Researcher: The target is a MutT/nudix family transporter protein from Legionella.

Target sequence: MSTQSAVIVLHDQETDSIVLTKRSAHLNHHPGEICFPGGRWEAQDSSLWFTALRELKEELAIDSTRVQLIDHLQPEITLNNVIIYPWLASIANIKPYAMNKNEVDEVILLPMQEVKKMDNYCSIFLEKNGRSFESCRYIPGNYFVWGATARIMKQLTQNLF

Starting minibinder: QSRREIKLIVETLAEILFFQFFPSGEDDDDVDVVYNSAIRALPKIGGVDLEALRRILERLRAAVRDENATVEEARALLEEFKEILNQ

In silico complex, binder last:
Amino acid sequence: MSTQSAVIVLHDQETDSIVLTKRSAHLNHHPGEICFPGGRWEAQDSSLWFTALRELKEELAIDSTRVQLIDHLQPEITLNNVIIYPWLASIANIKPYAMNKNEVDEVILLPMQEVKKMDNYCSIFLEKNGRSFESCRYIPGNYFVWGATARIMKQLTQNLF
Amino acid sequence: QSRREIKLIVETLAEILFFQFFPSGEDDDDVDVVYNSAIRALPKIGGVDLEALRRILERLRAAVRDENATVEEARALLEEFKEILNQ
């Protein structure tokens, strides 16, 4: 049974940016890694969209009433078989928000103009058991953004909205 | 691929190798897979001390496997790698 997770690809209209978070340095898994707000599906979640909204509220204190769903993106499967369902959404302005310091050390805004450029992604090929796996790295800035997060970002180069 | 892109790829692989200190939630890779990928990419970078970079990658791989090594030691190795790579 594959583990299901949802993330929200949140477009902040005020700054024309997508919203990422830097994971708390105190977390047991991937501390300091940059990712979209999100998390694992839980039994009380009525949908994976609800999962994304619940995690957004837990991490940044942003109420779902401020968020407009736009579309879904293609699922991405991690090398450890976690399926991540990305939801494209918008918000007029992410401010006010409040980081949950147990989970988030930093909110990072990446300009949509740069995120939508195919040339801002560099392919990374890994070989495991004779099979090649393609992942990528987001090039601009001083942010370590790669893997499933960068692959989801790269889908935005397809001019989805 | 430009020299800058190759440096970014190598730097990214070193960072991924460092993150093997932590149980993975999303993109969990075998330490040797990441290490070998970085080693194969190193010769493509001109103008850097390739032997120093290779030795740091080996030390980082060893530290990831050593239950007595600390995150702080591994981070220092990664930072040294980045300094040499970007000179």

Modeller: All the structures and binding changes here are a computational model's predictions, not measurements.

Researcher: What happens with E15F and I16T in the binder's first helix, plus F22L and S24H in the following loop?

Modeller: The variant ranks lower, and no reliable complex emerges. In the starting design, our reference, Glu15 rests against the target's Phe144, Ile16 against its Trp146 and Phe22 against its Pro31, while Ser24 grazes its His29, His30 and Asn80. A smaller, polar threonine may cover a tryptophan less well, but no single mutation can be blamed.

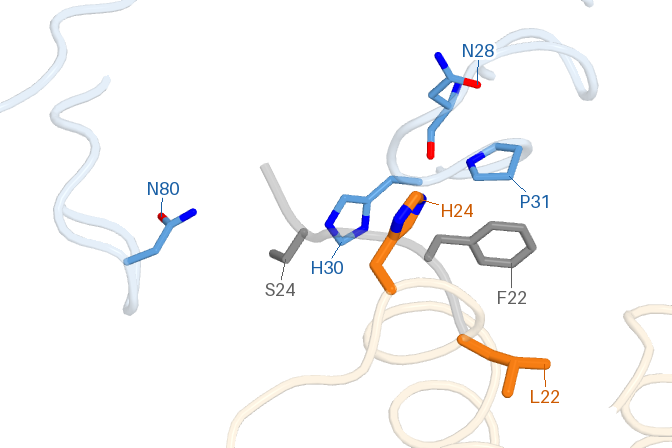
S24H and F22L, overlaid on the earlier pose near the target's Asn28, His30, Pro31 and Asn80, with old side chains gray, new ones orange and target residues blue. These views use one predicted model apiece and draw its polar contacts as dashes; the text follows the consensus of the predictions, so the two can differ.

Researcher: And T12W in helix 1 with P23H in the loop?

Modeller: Predicted binding is far weaker, with no dependable placement of the binder. Thr12 nestles among the target's Ile124, Arg137 and Phe144 and hydrogen-bonds to that arginine, whereas Pro23 only skims the target's loop from Asn28 to His30. Tryptophan probably overfills the threonine's space and removes its hydroxyl, though the loop mutation may contribute.

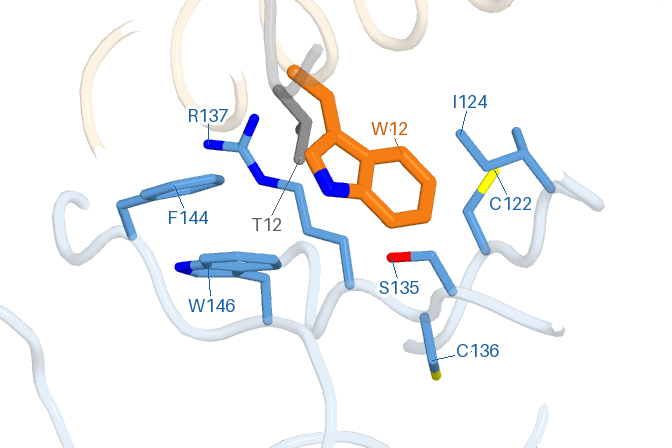
T12W among target residues including Ile124, Arg137, Phe144 and Trp146.

Researcher: How does E5F do, near the start of helix 1?

Modeller: It ranks about the same. Glu5 just reaches the target's Cys122, and phenylalanine makes fuller contact with it. That extra nonpolar contact apparently adds little, and the reference keeps its glutamate.

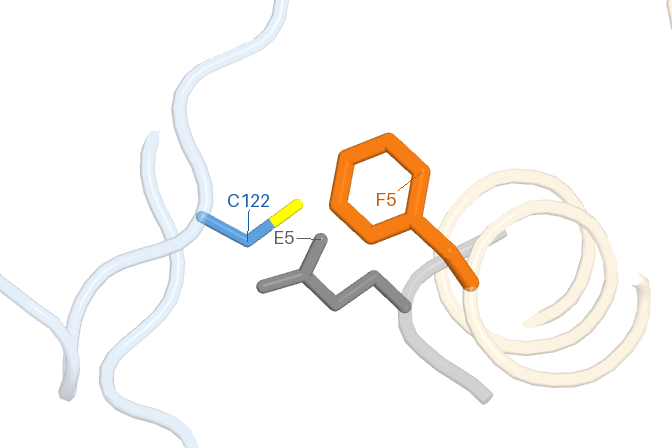
E5F beside the target's Cys122.

Researcher: What about F22R in the loop?

Modeller: The calculation favors it, and it becomes the reference. Phe22 lies against the target's Pro31, while arginine only brushes its His29 and His30. However, the binder shifts, bringing its Phe19 against the target's Gly32 and Glu33, and its Asp30 against the target's Leu79. The benefit seems to come from this reseating more than from any bond the arginine makes.

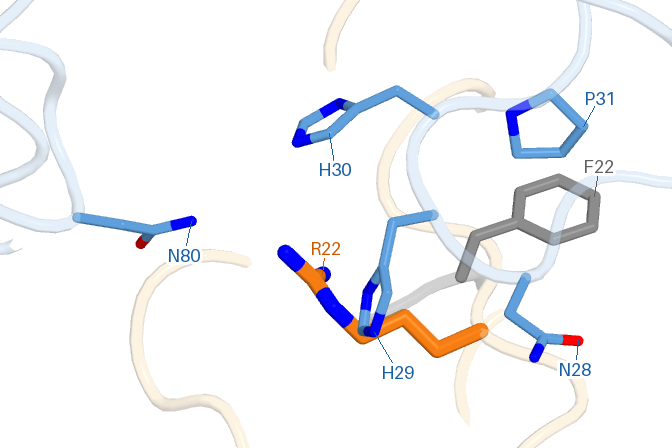
F22R near the target's Asn28, His29, His30, Pro31 and Asn80.

Researcher: Suppose L8F, L13E and E15D in helix 1 come with D30N in helix 2.

Modeller: That combination ranks far worse and yields no trustworthy structure of the complex. In the reference, Leu8 fits against the target's Cys122, Arg137 and Ile139, Leu13 grazes its Ile124 and Leu126, and Glu15 meets its Phe144. The binder's Asp30 touches the target's Leu79 and forms a salt bridge with its Lys128. A charge beside nonpolar residues at position 13 could be costly, as could extra bulk at 8 or shorter reach at 15, but these effects can't be separated.

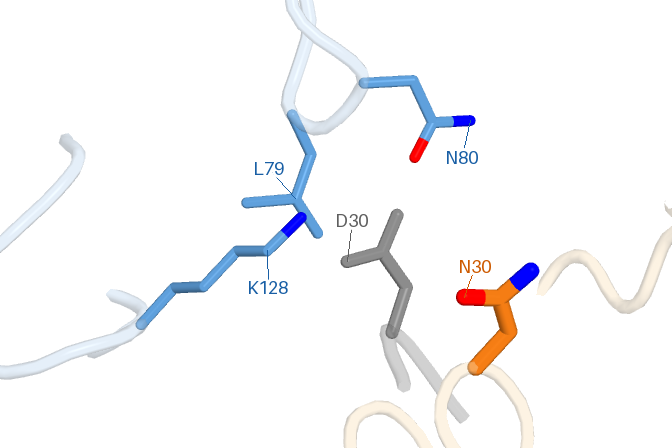
D30N, overlaid on the earlier pose, with the target's Leu79, Asn80 and Lys128.

Researcher: Does E26G in the loop, with R40E in helix 2, make a difference?

Modeller: The ranking hardly moves, so the reference stays. Glu26 is marginally in touch with the target's His29, and Arg40 with its Glu127. Neither replacement keeps a consistent contact, which suggests those peripheral encounters contribute little.

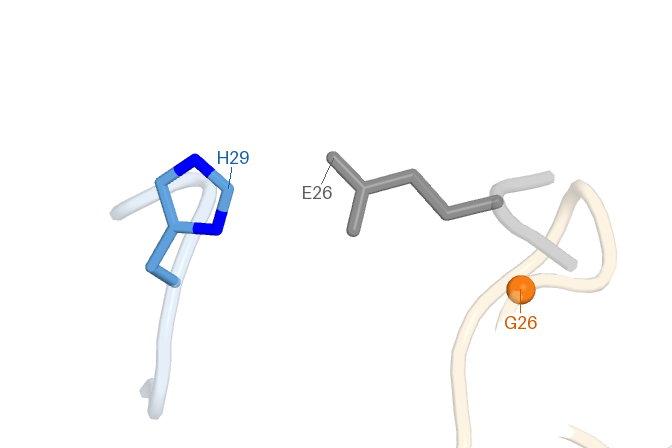
E26G near the target's His29.

Researcher: What does L13Y do in helix 1?

Modeller: It is predicted to boost binding and is carried forward. Where leucine only skims the target's Ile124 and Leu126, tyrosine settles against both and hydrogen-bonds to the backbone of its Phe125. This suits a strand offering nonpolar side chains beside an accessible backbone: the ring can cover the former while the hydroxyl reaches the latter. Elsewhere, the binder's Phe19 gains contact with the target's Pro31, and its Asp27 gains a hydrogen bond to the target's Asn80.

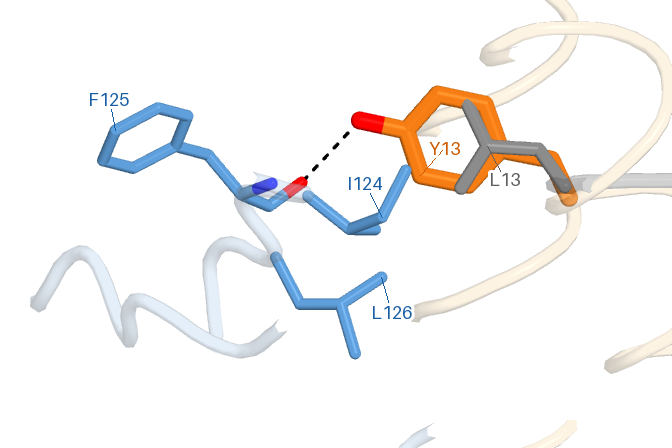
L13Y with the target's Ile124, Phe125 and Leu126.

Researcher: How about F19Q in helix 1 together with D30N?

Modeller: The pair ranks higher and becomes the reference. Phe19 spreads over the target's Pro31, Gly32, Glu33 and Phe144, with a backbone hydrogen bond to its His30. Glutamine retains only the Glu33 and Phe144 contacts but adds a hydrogen bond to the target's Trp146. The binder's Asn30 stays against the target's Leu79 and trades the salt bridge for hydrogen bonds to its Asn80 and Lys128, while the binder's Asp27 loses its bond to Asn80. Amides both donate and accept hydrogen bonds, which may suit these partly polar sites, though this variant can't apportion the credit.

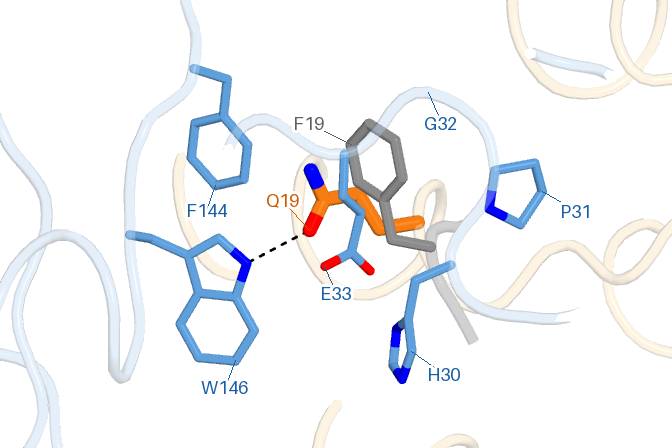
F19Q with the target's His30 to Glu33, Phe144 and Trp146.

Researcher: Take L8E and Y13I in helix 1, with N30D and V33A in helix 2.

Modeller: These are strongly disfavored by the calculation, and the binder finds no convincing position. Glutamate brings charge to Leu8's site by the target's Cys122 and Ile139, and isoleucine lacks the hydroxyl with which Tyr13 bonds to the target's Phe125. Asn30's amide goes too, and alanine shortens the side chain with which Val33 meets the target's Lys128. The damage may well be shared.

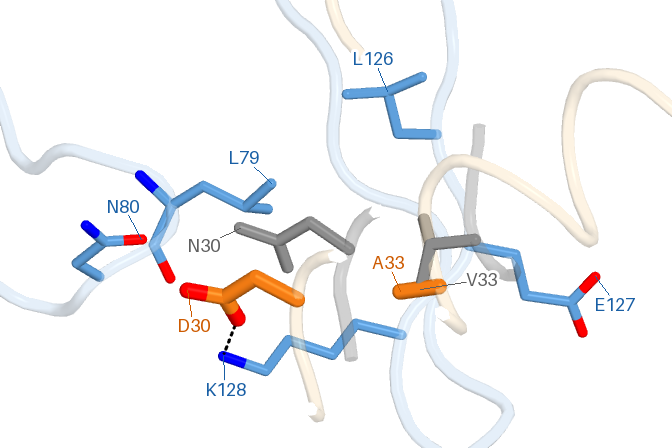
N30D and V33A with the target's Leu79, Asn80 and Leu126 to Lys128.

Researcher: And S24G in the loop?

Modeller: Predicted binding is essentially unchanged. Neither serine nor glycine holds a lasting contact with the target here, so there is seemingly little to lose. The reference keeps Ser24.

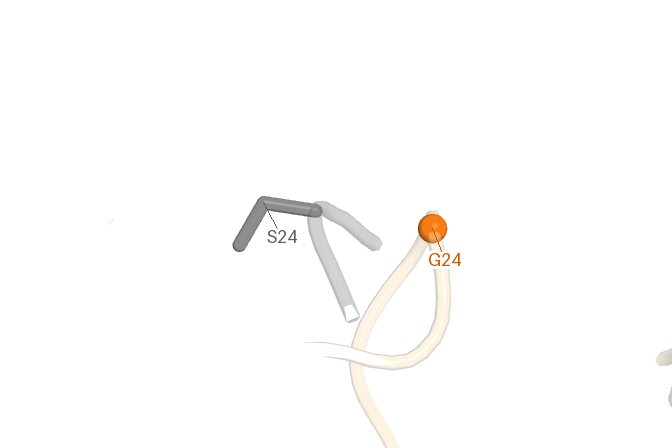
S24G, with no target residue close enough to be drawn.

Researcher: What comes of L8I in helix 1 with V34N, S37P and R40K in helix 2?

Modeller: It ranks much lower. Isoleucine keeps Leu8's contact with the target's Ile139 but loses Cys122 and Arg137. Asn34 meets the target's Glu127, where valine grazed its Leu126, and positions 37 and 40 lose their faint contacts with that strand. The binder shifts: its Arg22 gains the target's Pro31, but its Asn30 lets go of Leu79, Asn80 and Lys128. Proline within a helix removes a backbone hydrogen bond and could cause such movement, although it isn't tested alone.

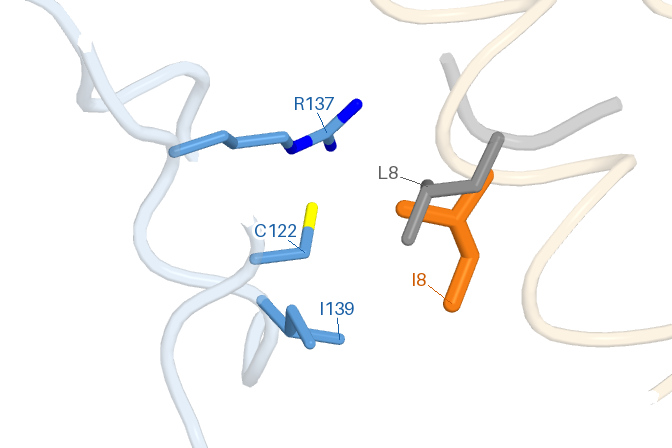
L8I with the target's Cys122, Arg137 and Ile139.

Researcher: How does Q20L fare, late in helix 1?

Modeller: It ranks level with the reference and isn't kept. Neither side chain engages the target consistently, which probably explains the indifference to polarity.

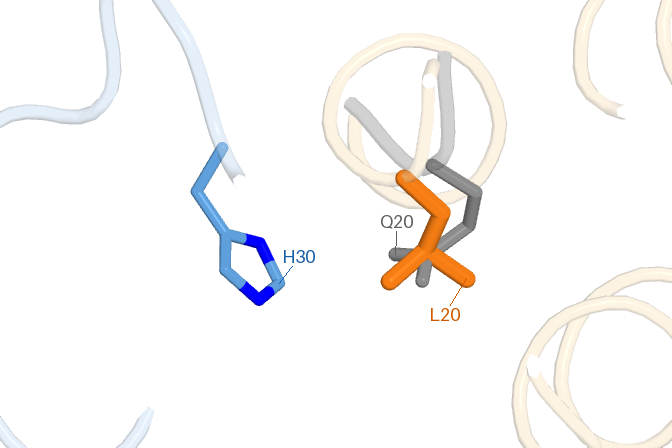
Q20L near the target's His30.

Researcher: What about E15W with I16N, in the same helix?

Modeller: They are predicted to diminish binding sharply, leaving no credible bound arrangement. Glu15 lies against the target's Phe144, and Ile16 against both Phe144 and Trp146. Tryptophan may crowd this aromatic patch, and asparagine is probably too polar to cover it. Both unsuccessful variants that alter Ile16 also alter Glu15, so their roles remain entangled.

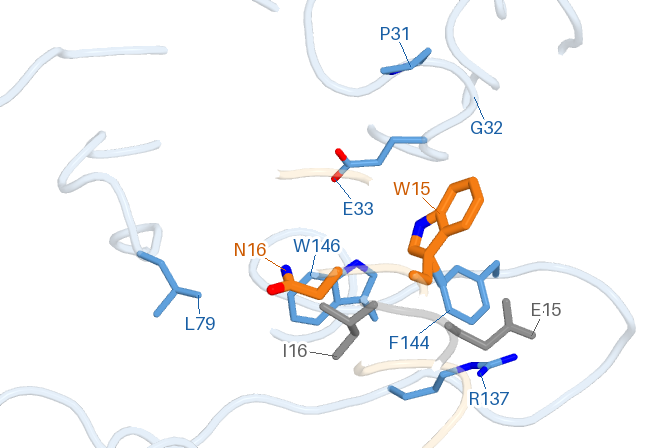
I16N and E15W among target residues including Arg137, Phe144 and Trp146.

Researcher: And N30D by itself?

Modeller: That ranks worse, so Asn30 stays. Aspartate still touches the target's Leu79 and restores the salt bridge to its Lys128, but the hydrogen bond to its Asn80 disappears. The binder's Leu8 also loses the target's Arg137. Here the neutral amide is isolated as the preferred group, perhaps because it links both polar partners without placing a charge against a leucine.

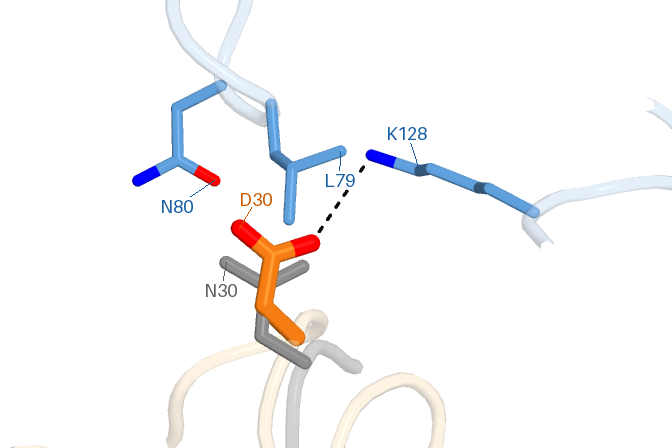
N30D with the target's Leu79, Asn80 and Lys128.

Researcher: What if Q20L joins D28P and S37A in helix 2, and V71R in helix 4?

Modeller: Predicted binding is stronger, and the variant becomes the reference. Leu20 still has no regular partner, Pro28 gives up aspartate's faint contact with the target's Asn80, Ala37 skims its Phe125 and Leu126 but no longer Glu127, and Arg71 just reaches its Pro31. These contacts don't explain the result. The gains lie elsewhere: the binder's Tyr13 regains the target's Ile124, its Ser24 backbone hydrogen-bonds to the target's His29, and its Glu26 to the target's Asn80. Proline often suits the start of a helix and alanine its middle, so they may steady the binder, but neither is isolated.

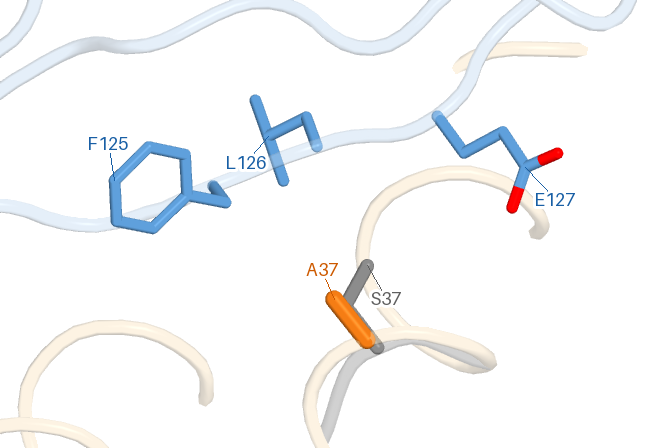
S37A with the target's Phe125, Leu126 and Glu127.

Researcher: Which design is best overall?

Modeller: That last one, carrying L13Y, F19Q, Q20L, F22R, D28P, D30N, S37A and V71R. It ranks far above the starting design, with a confidently predicted interface.

Final sequence: QSRREIKLIVETYAEILFQLFRPSGEDPDNVDVVYNAAIRALPKIGGVDLEALRRILERLRAAVRDENATREEARALLEEFKEILNQ

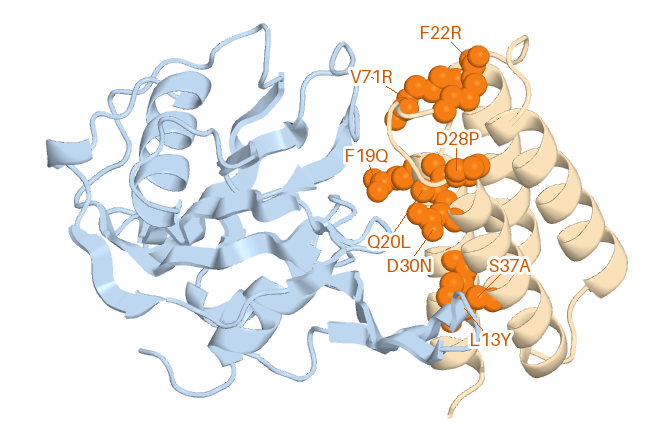
The final complex, with the target pale blue, the binder pale orange and side chains that differ from the start as orange spheres.

Researcher: So what does this target want from a binder?

Modeller: The predictions favor a first helix that fits closely along the target's nonpolar and aromatic residues. The binder's Leu8 meets Cys122, Arg137 and Ile139, and its small, polar Thr12 bonds to Arg137. Its Glu15 and nonpolar Ile16 cover Phe144, with Ile16 also against Trp146, to which its Gln19 hydrogen-bonds. At position 13, tyrosine is favored over leucine, pairing contact with the target's Ile124 and Leu126 with a bond to the Phe125 backbone.

Beyond that helix, the interface is more polar. The binder's Ser24, Glu26 and Asp27 engage the target's Asn28, His29, Asn80 and Lys128, while its Val33 rests on Leu126 and Lys128. Arginine is favored over phenylalanine at binder position 22, and asparagine over aspartate at 30.

The calculation disfavors variants with bulky aromatics at binder positions 8, 12 or 15, polar residues at 16, acids at 8 or 13, or proline at 37, though all these warnings come from combined mutations. A larger nonpolar group at 5, or leucine alone at 20, brings no predicted gain.